# Designing a minibinder for a phage tail collar protein

An arginine offers its positive charge from a stretch of surface loop on the target, a phage tail collar domain-containing protein from Enterobacterales. Just before it in the chain, a proline, a threonine and a leucine make a small, mostly nonpolar patch. A lysine and a loop rich in glutamine and serine extend the site, which a 71-residue minibinder meets with its first two helices.

Target sequence: MGEGSALPVGVPVPWPTATPPAGWLKCDGRTFTKEQYPVLARVYPTLRLPDLRGEFIRGWDDGRGVDAGRQLLSSQGDAIRNIEGFADGGIGMSFDAIRGAFYDAGTRSARMPNNTTTIDKTDDLGFDASRVVPTANENRPRNIAFNYIVRAA

Starting binder: SENERKAEEQFERIIKYDELAEKRGNQRLAALVYEGAILYEDYVDNKLPIDDKYFARVNAIEDQILAIVRQ

Computed backbone of the complex, before any changes:
């Protein structure tokens, strides 16, 4: 990727092996000096490459309103839309059927609403998304991992 | 010169917060670090005098950085 390359210095590109070619650097948060790489320093003026290990690159919002106020090169953790639920059961009630992400978390004794001396059981309801969808420590699309590298000079 | 040395030392202080801004996910901190870095590089690259006007601007940036970092 010499002088005839169409790629500017500092553009992150996917690379399928662990070791970048000569003249390229891994985007792993490393620092560099303006003396080493003066053109790269103009692209990354904080003299540090972003750490792209484990990251998805997304288009900069730039006023579109999808990711409002987003600063170039800033990091963003994963998120999902809120999930809400509601259950309104009285003491002494049990569920006839429980399925999907909800599960029977067990039973406990409770006083019946219309009898001060009778103890009966009520079900505890649990929620666990992993019963119905794959889960992991963070949200992610299906993916194939590549190194991200930049031409340094 | 003394001003050029002071400006370079201040630049080095400011850019060290870039990693912290990334780790915290703090967009305002990231923007301030970037602004300080660009200001210095523009002055150096265009051979502009590093004077009291320059320091008034960069000191304001660093003050804001430090206010965030102390939180």
């Amino acid at each position: 990727m010499g002088e005839g390359s169409a790629l500017p210095v500092g553009v992150p590109v996917p690379w399928p092996t662990a070791t970048p070619p000569a003249g390229w650097l891994k985007c792993d948060g490393r620092t560099f000096t303006k003396e080493q790489y003066p053109v790269l320093a103009r692209v990354y003026p904080t003299l540090r490459l972003p750490d792209l290990r484990g990251e998805f690159i997304r288009g900069w919002d730039d006023g579109r309103g999808v990711d409002a106020g987003r600063q170039l090169l800033s990091s963003q953790g994963d998120a999902i839309r809120n999930i809400e639920g509601f259950a309104d059961g009285g003491i002494g009630m049990s569920f006839d059927a429980i399925r999907g992400a909800f599960y029977d978390a067990g039973t406990r004794s409770a006083r019946m609403p219309n009898n001060t001396t009778t103890i009966d059981k009520t079900d505890d309801l649990g929620f666990d998304a992993s019963r119905v969808v794959p889960t992991a420590n963070e949200n992610r699309p299906r993916n194939i991992a590549f190194n991200y590298i930049v031409r340094a000079a | 010169s003394e001003n050029e040395r002071k400006a370079e030392e201040q630049f080095e202080r400011i850019i060290k917060y870039d990693e912290l801004a990334e780790k915290r996910g703090n967009q305002r901190l990231a923007a301030l670090v970037y602004e300080g870095a660009i200001l210095y590089e523009d002055y150096v690259d265009n051979k502009l005098p590093i004077d009291d006007k320059y320091f008034a601007r960069v000191n304001a940036i660093e003050d804001q950085i430090l206010a965030i970092v102390r939180q």

All structures here are computed, so read every effect on binding as a prediction rather than a measurement. Each variant is made from the best design so far, and residues belong to the binder unless identified as the target's.

## Variant 1

Is alanine in place of Asp18 predicted to improve on the starting design?

Result: No, it is a large step backward. In the first helix, Asp18 hydrogen-bonds to target Thr46 and forms a salt bridge with target Arg48. Alanine can do neither, which probably explains why the variant has no reliable modeled position on the target. Asp18 stays.

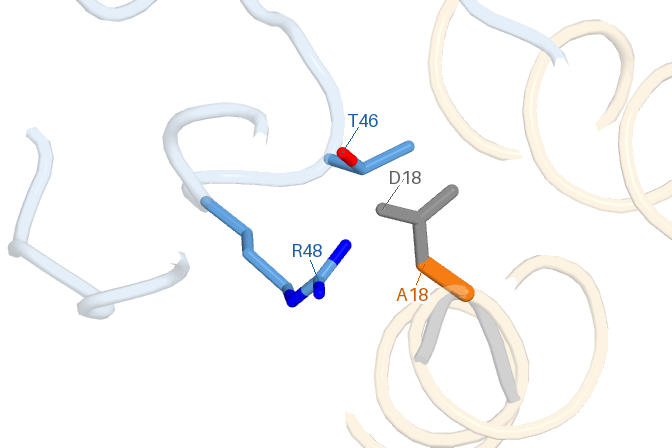
Alanine in place of Asp18, overlaid on the earlier pose near target Thr46 and Arg48, with the old side chain gray, the new one orange and target residues blue. Each close-up shows one of several predicted models, with close polar atoms joined by dashes; some don't hold up in repeat predictions, and the text doesn't count them.

## Variant 2

If you tried alanine in place of Ile15 and tyrosine in place of Ile38, what would you anticipate?

Result: A steep predicted decline, and both are dropped. Ile15 in the first helix rests against target Thr46 and Leu47, and Ile38 in the second against target Pro45. No dependable pose emerges for the variant. Alanine may leave a gap, or tyrosine may crowd the proline.

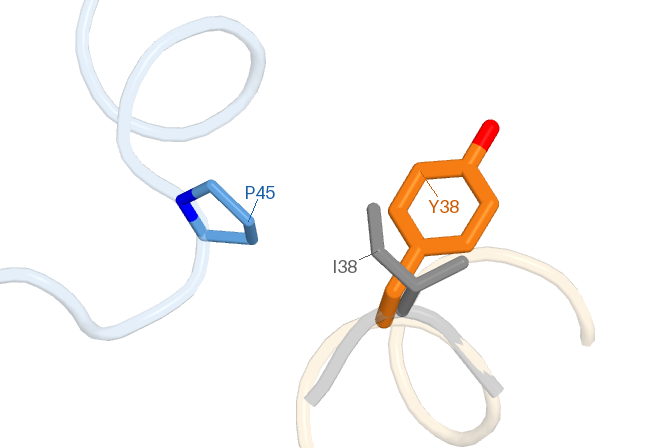
Tyrosine in place of Ile38, overlaid on the earlier pose beside target Pro45.

## Variant 3

Is phenylalanine in place of Ala37 expected to make binding worse?

Result: Yes, far worse, so Ala37 stays. Its methyl group sits against target Pro45 and Thr46, where an aromatic ring probably lacks room. The variant cannot be placed with confidence.

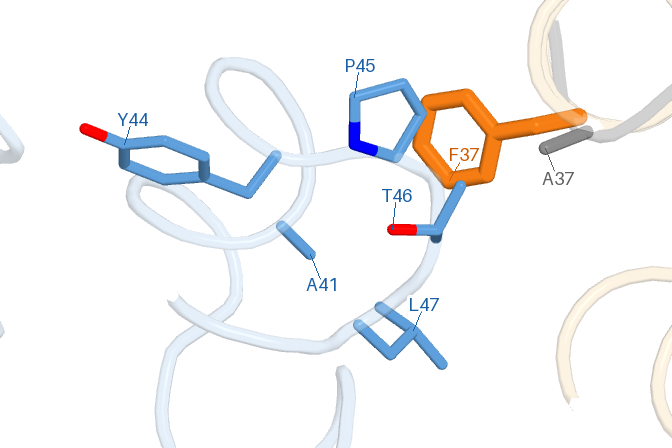
Phenylalanine in place of Ala37, overlaid on the earlier pose near target Pro45, Thr46 and Leu47.

## Variant 4

Would serine in place of Gln27, isoleucine in place of Tyr34, serine in place of Ala37 and tryptophan in place of Asp45 make a stronger or weaker candidate?

Result: Much weaker, by prediction, and none is kept. The original residues line the second helix: Gln27 meets target Arg70 and Gln71, Tyr34 and Ala37 cover target Pro45, and Asp45 pairs with target Lys34. The variant's pose is uncertain, and no single mutation can be blamed.

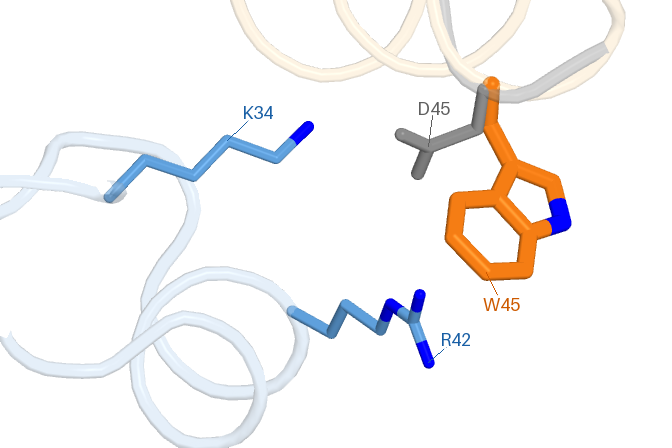
Tryptophan in place of Asp45, overlaid on the earlier pose near target Lys34 and Arg42.

## Variant 5

What is the expected binding outcome of histidine in place of Ala30?

Result: Probably much improved binding. Ala30 has no consistent partner, whereas histidine reaches from the second helix to target Gln71, Leu73 and Ser74. Its polar ring seems suited to this mix of polar and nonpolar surfaces. Elsewhere, Gln27 gains a hydrogen bond to target Ser74, Asp18 settles against target Arg48, and Tyr34 against target Thr46. His30 is carried forward.

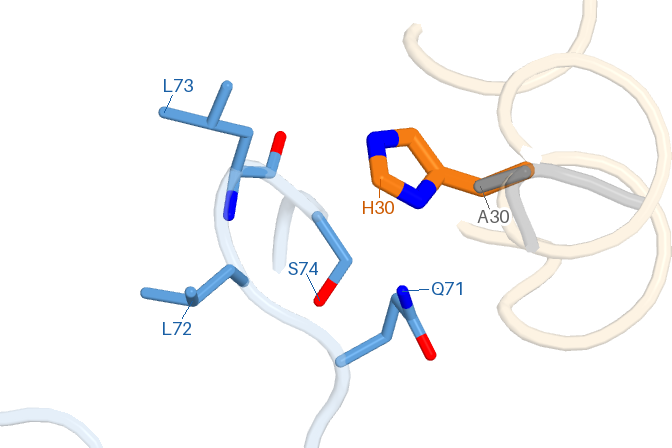
Histidine in place of Ala30, beside target Gln71, Leu72, Leu73 and Ser74.

## Variant 6

Is histidine in place of Tyr34 predicted to improve on the best design so far?

Result: No, it is a large step backward. Tyr34 spans target Pro45, Thr46 and Leu73, linking the two sides of the site. The smaller, more polar histidine may cover too little to hold this design in place, and no trustworthy pose results. The mutation is set aside.

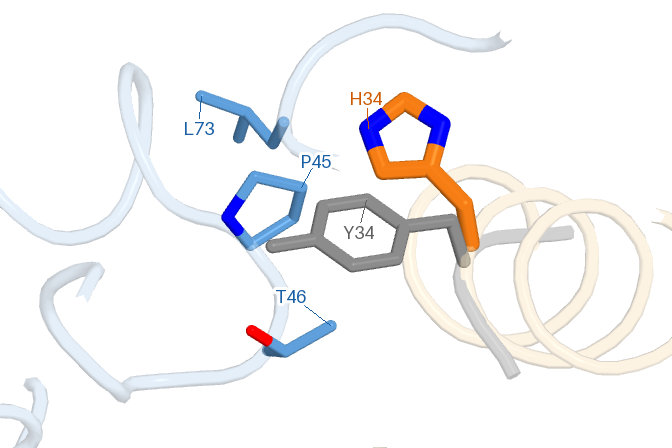
Histidine in place of Tyr34, with target Pro45, Thr46 and Leu73.

## Variant 7

What would you anticipate from asparagine in place of Gly25, tyrosine in place of His30, aspartate in place of Glu41 and glutamate in place of Asp45?

Result: A predicted decline, so the set is dropped. Tyr30 hydrogen-bonds to the backbone of target Ser75 but gives up histidine's contact with target Leu73. Asn25, like glycine, only grazes target Ser75. Both new acids still pair with target Lys34 and add target Arg42. Meanwhile, Asp18 loses its packing against target Arg48, and Glu22 its backbone hydrogen bond to target Ser75. These losses may outweigh the added salt bridges.

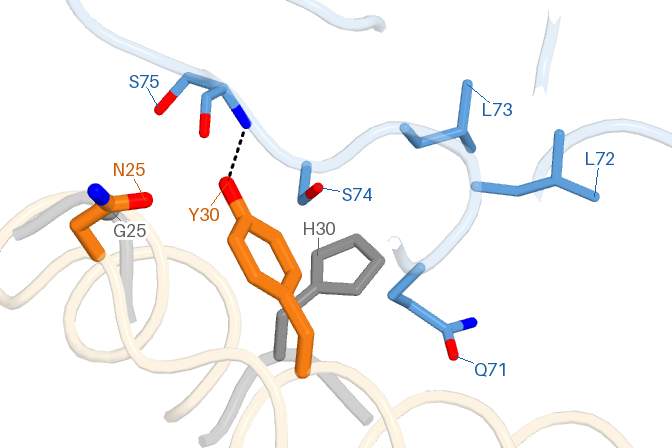
Tyrosine in place of His30 and asparagine in place of Gly25, along target Gln71 through Ser75.

## Variant 8

Are tryptophan in place of Glu41 and glutamate in place of Asp45 expected to make binding worse?

Result: No, better. Position 41 trades its salt bridge with target Lys34 for a broad ring lying against target Lys34, Pro45 and Leu47, plus a hydrogen bond to that proline's backbone. The acid at position 45 switches from target Lys34 to Arg42. Burying nonpolar surface plausibly gains more than an exposed charge pair, though neither mutation is tested alone. Both are carried forward.

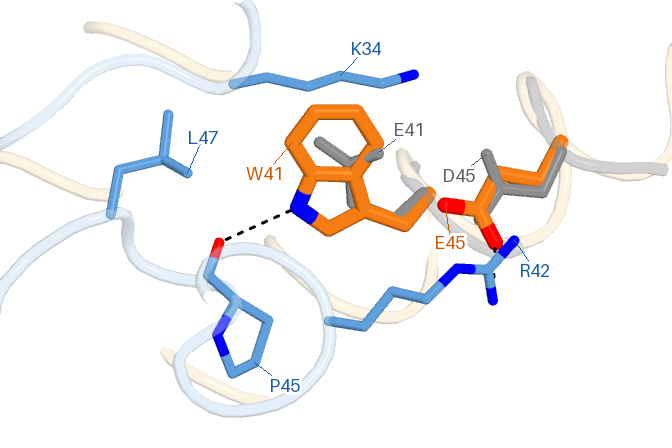
Tryptophan in place of Glu41 and glutamate in place of Asp45, with target Lys34, Arg42, Pro45 and Leu47.

## Variant 9

Would aspartate in place of Glu19 and alanine in place of Ile38 make a stronger or weaker candidate?

Result: Weaker, the prediction suggests, and neither is kept. Asp19 retains glutamate's contact with target Arg48 and adds a salt bridge, but Ala38 no longer reaches target Pro45. The new charge pair may not make up for uncovering the proline.

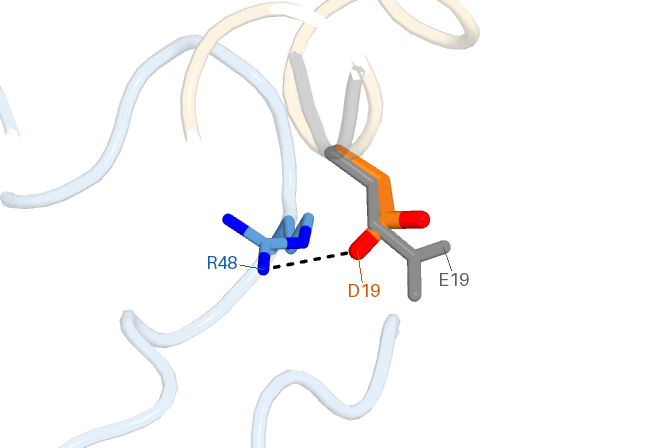
Aspartate in place of Glu19, beside target Arg48.

## Variant 10

What is the expected outcome of leucine in place of Ala31 and serine in place of Ile38?

Result: Probably diminished binding, so both are dropped. Leucine meets target Gln71 as alanine does, while serine only brushes target Pro45. Small gains elsewhere, including a salt bridge from Glu8 to target Lys34, come with losses: His30 slips off target Gln71, and Tyr34 off target Thr46 and Leu73. Reduced nonpolar packing is again a plausible cause.

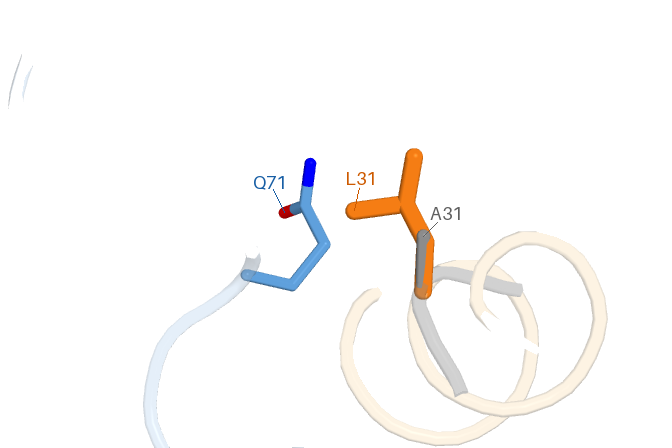
Leucine in place of Ala31, beside target Gln71.

## Variant 11

Are aspartate in place of Glu8, tyrosine in place of Gly25, aspartate in place of Asn26 and histidine in place of Tyr34 predicted to improve on the best design so far?

Result: Yes, an improvement, and all four are carried forward. From the loop between the helices, Tyr25 lies across target Ser75, Gln76 and Gly77, a stretch glycine hardly reaches. Positions 8 and 26 have no steady partners before or after. His34 keeps target Thr46 and Leu73 but leaves target Pro45. Ala31 gains a backbone hydrogen bond to target Gln71 as Gln27 loses its own bond there.

His34 alone fares badly in variant 6, so context matters. The new tyrosine may compensate, although its effect is not isolated.

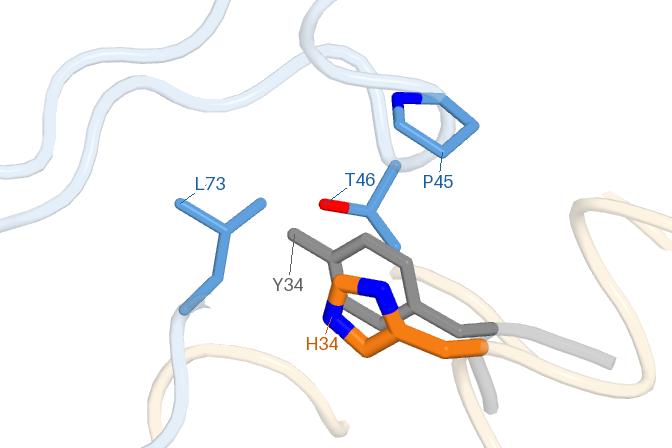
Histidine in place of Tyr34, near target Pro45, Thr46 and Leu73.

## Variant 12

What would you anticipate from glutamine in place of Phe11, valine in place of Asp18, glycine in place of Tyr25 and alanine in place of Gln27?

Result: A steep predicted decline, and none is kept. Gln11 loses phenylalanine's contact with target Leu47. Val18 still touches target Thr46 and Arg48, but without the hydrogen bond or salt bridge. Gly25 releases the target loop, and Ala27 lacks glutamine's hydrogen bonds to target Ser74 and Ser75. New contacts elsewhere apparently cannot offset losses on both sides of the site.

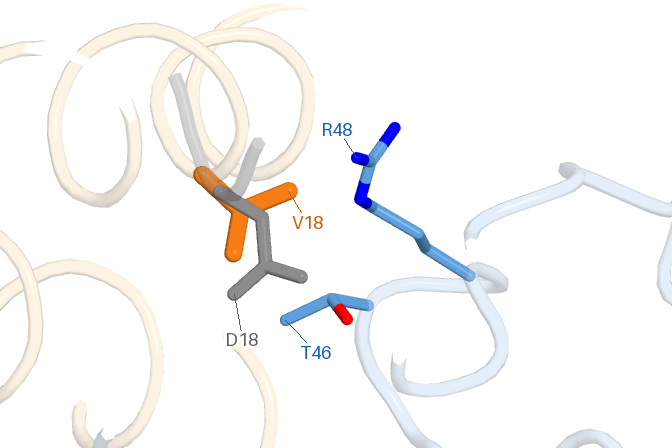
Valine in place of Asp18, with target Thr46 and Arg48.

## Variant 13

Is binding expected to worsen with tyrosine in place of Ala21, lysine in place of Gln27, asparagine in place of His30 and valine in place of Ala37?

Result: Yes, greatly, and all are dropped. Gln27 and His30 normally hold the target loop from Gln71 to Ser75, while Ala21 skims target Ser75 and Ala37 abuts target Pro45. Lost hydrogen bonds or added bulk could be responsible, but the variant's pose is too uncertain to tell.

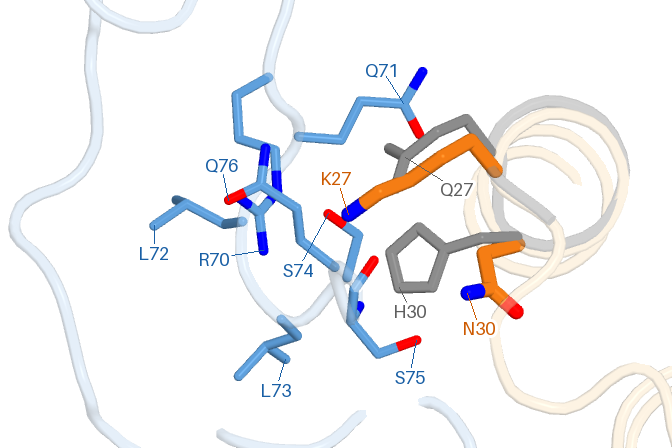
Asparagine in place of His30 and lysine in place of Gln27, overlaid on the earlier pose along target Arg70 through Gln76.

## Variant 14

Would alanine in place of Glu22, glycine in place of Tyr25, alanine in place of Gln27 and glutamine in place of His34 make a stronger or weaker candidate?

Result: Weaker, by prediction, so none is kept. Ala22 removes a negative charge close to target Asp51, but also a hydrogen bond to that residue's backbone and a salt bridge with target Arg48. Gly25 and Ala27 largely let go of target Ser74 through Gly77, and Gln34 only skims target Thr46 and Leu73, which histidine covers. Any relief from repulsion seems outweighed.

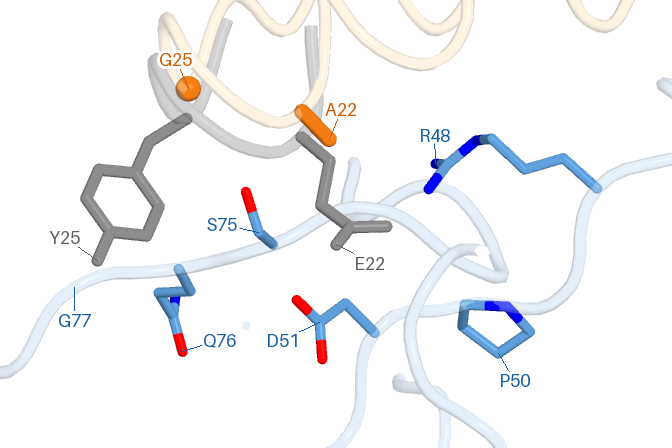
Alanine in place of Glu22 and glycine in place of Tyr25, with target Arg48, Asp51 and Ser75 through Gly77.

## Variant 15

What is the expected outcome of histidine in place of Phe11, tryptophan in place of Glu19, tryptophan in place of Tyr25 and phenylalanine in place of Glu45?

Result: Probably greatly diminished binding, and the set is dropped. Trp25 keeps tyrosine's contacts and adds a hydrogen bond to target Ser75. However, His11 nearly loses target Leu47, and Trp19 nearly loses target Arg48. Glu45, which pairs with target Lys34 in the best design so far, gives way to an uncharged ring against target Arg42. These losses may mask any benefit at position 25.

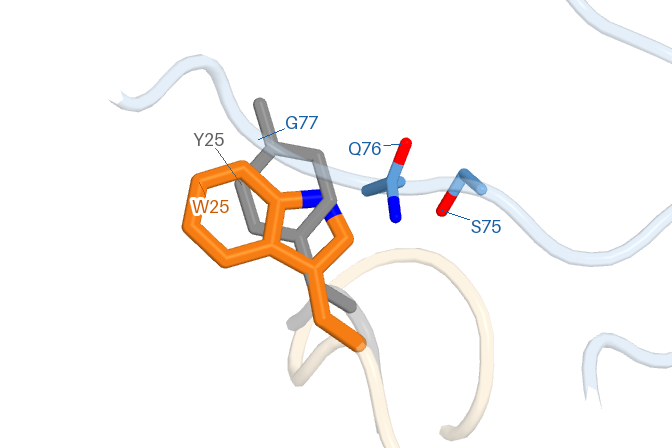
Tryptophan in place of Tyr25, against target Ser75, Gln76 and Gly77.

## Variant 16

Are methionine in place of Ile15, leucine in place of Glu19, asparagine in place of His34 and leucine in place of Glu45 predicted to be an improvement?

Result: No, a large step backward, and none is kept. Met15 holds target Thr46 but loses Leu47, and Asn34 loses target Thr46 and Leu73. Leu19 still meets target Arg48, without a complementary charge, while Leu45 exchanges the salt bridge with target Lys34 for packing against target Arg42. Poorer coverage and charge matching probably both contribute.

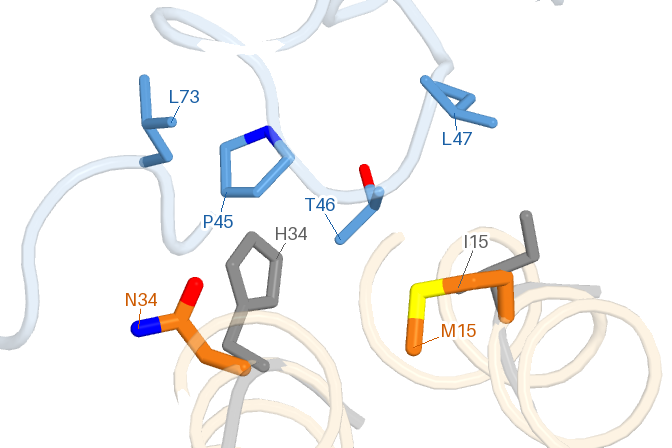
Methionine in place of Ile15 and asparagine in place of His34, with target Pro45, Thr46, Leu47 and Leu73.

## What the predictions favor

The best design overall is variant 11, predicted to bind far better than the start, with a confidently modeled interface. It carries Asp8, Tyr25, Asp26, His30, His34, Trp41 and Glu45.

Final binder: SENERKADEQFERIIKYDELAEKRYDQRLHALVHEGAILYWDYVENKLPIDDKYFARVNAIEDQILAIVRQ

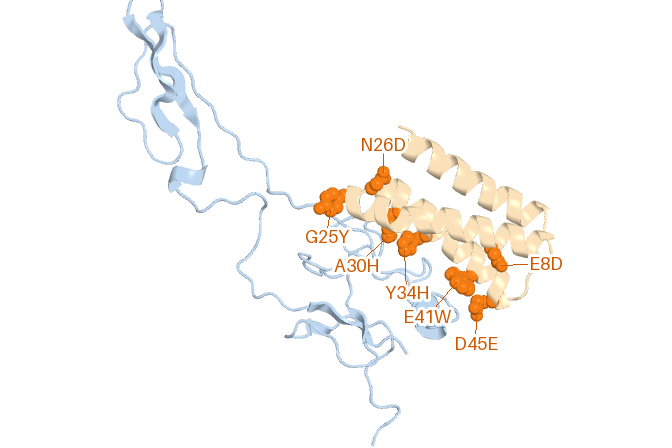
The final complex, with the target pale blue, the binder pale orange and side chains that differ from the start as orange spheres.

The predictions favor nonpolar cover over target Pro45, Thr46 and Leu47, supplied by Phe11, Ile15, Ile38 and Trp41 around a small Ala37. They also favor acids facing the target's positive charges: Asp18 and Glu22 at target Arg48, and Glu45 near target Lys34 and Arg42.

Along target Gln71 through Gly77, they favor polar rings at positions 25 and 30 and a hydrogen-bonding glutamine at 27. Position 34 suits a ring spanning target Thr46 and Leu73, with histidine tolerated only alongside other mutations.

The evidence is clearest for Asp18, His30 and Ala37, each tested alone. The predictions argue against removing the acid at 18, adding bulk at 37, shrinking the side chains at 15 or 38, and giving up close packing for extra salt bridges.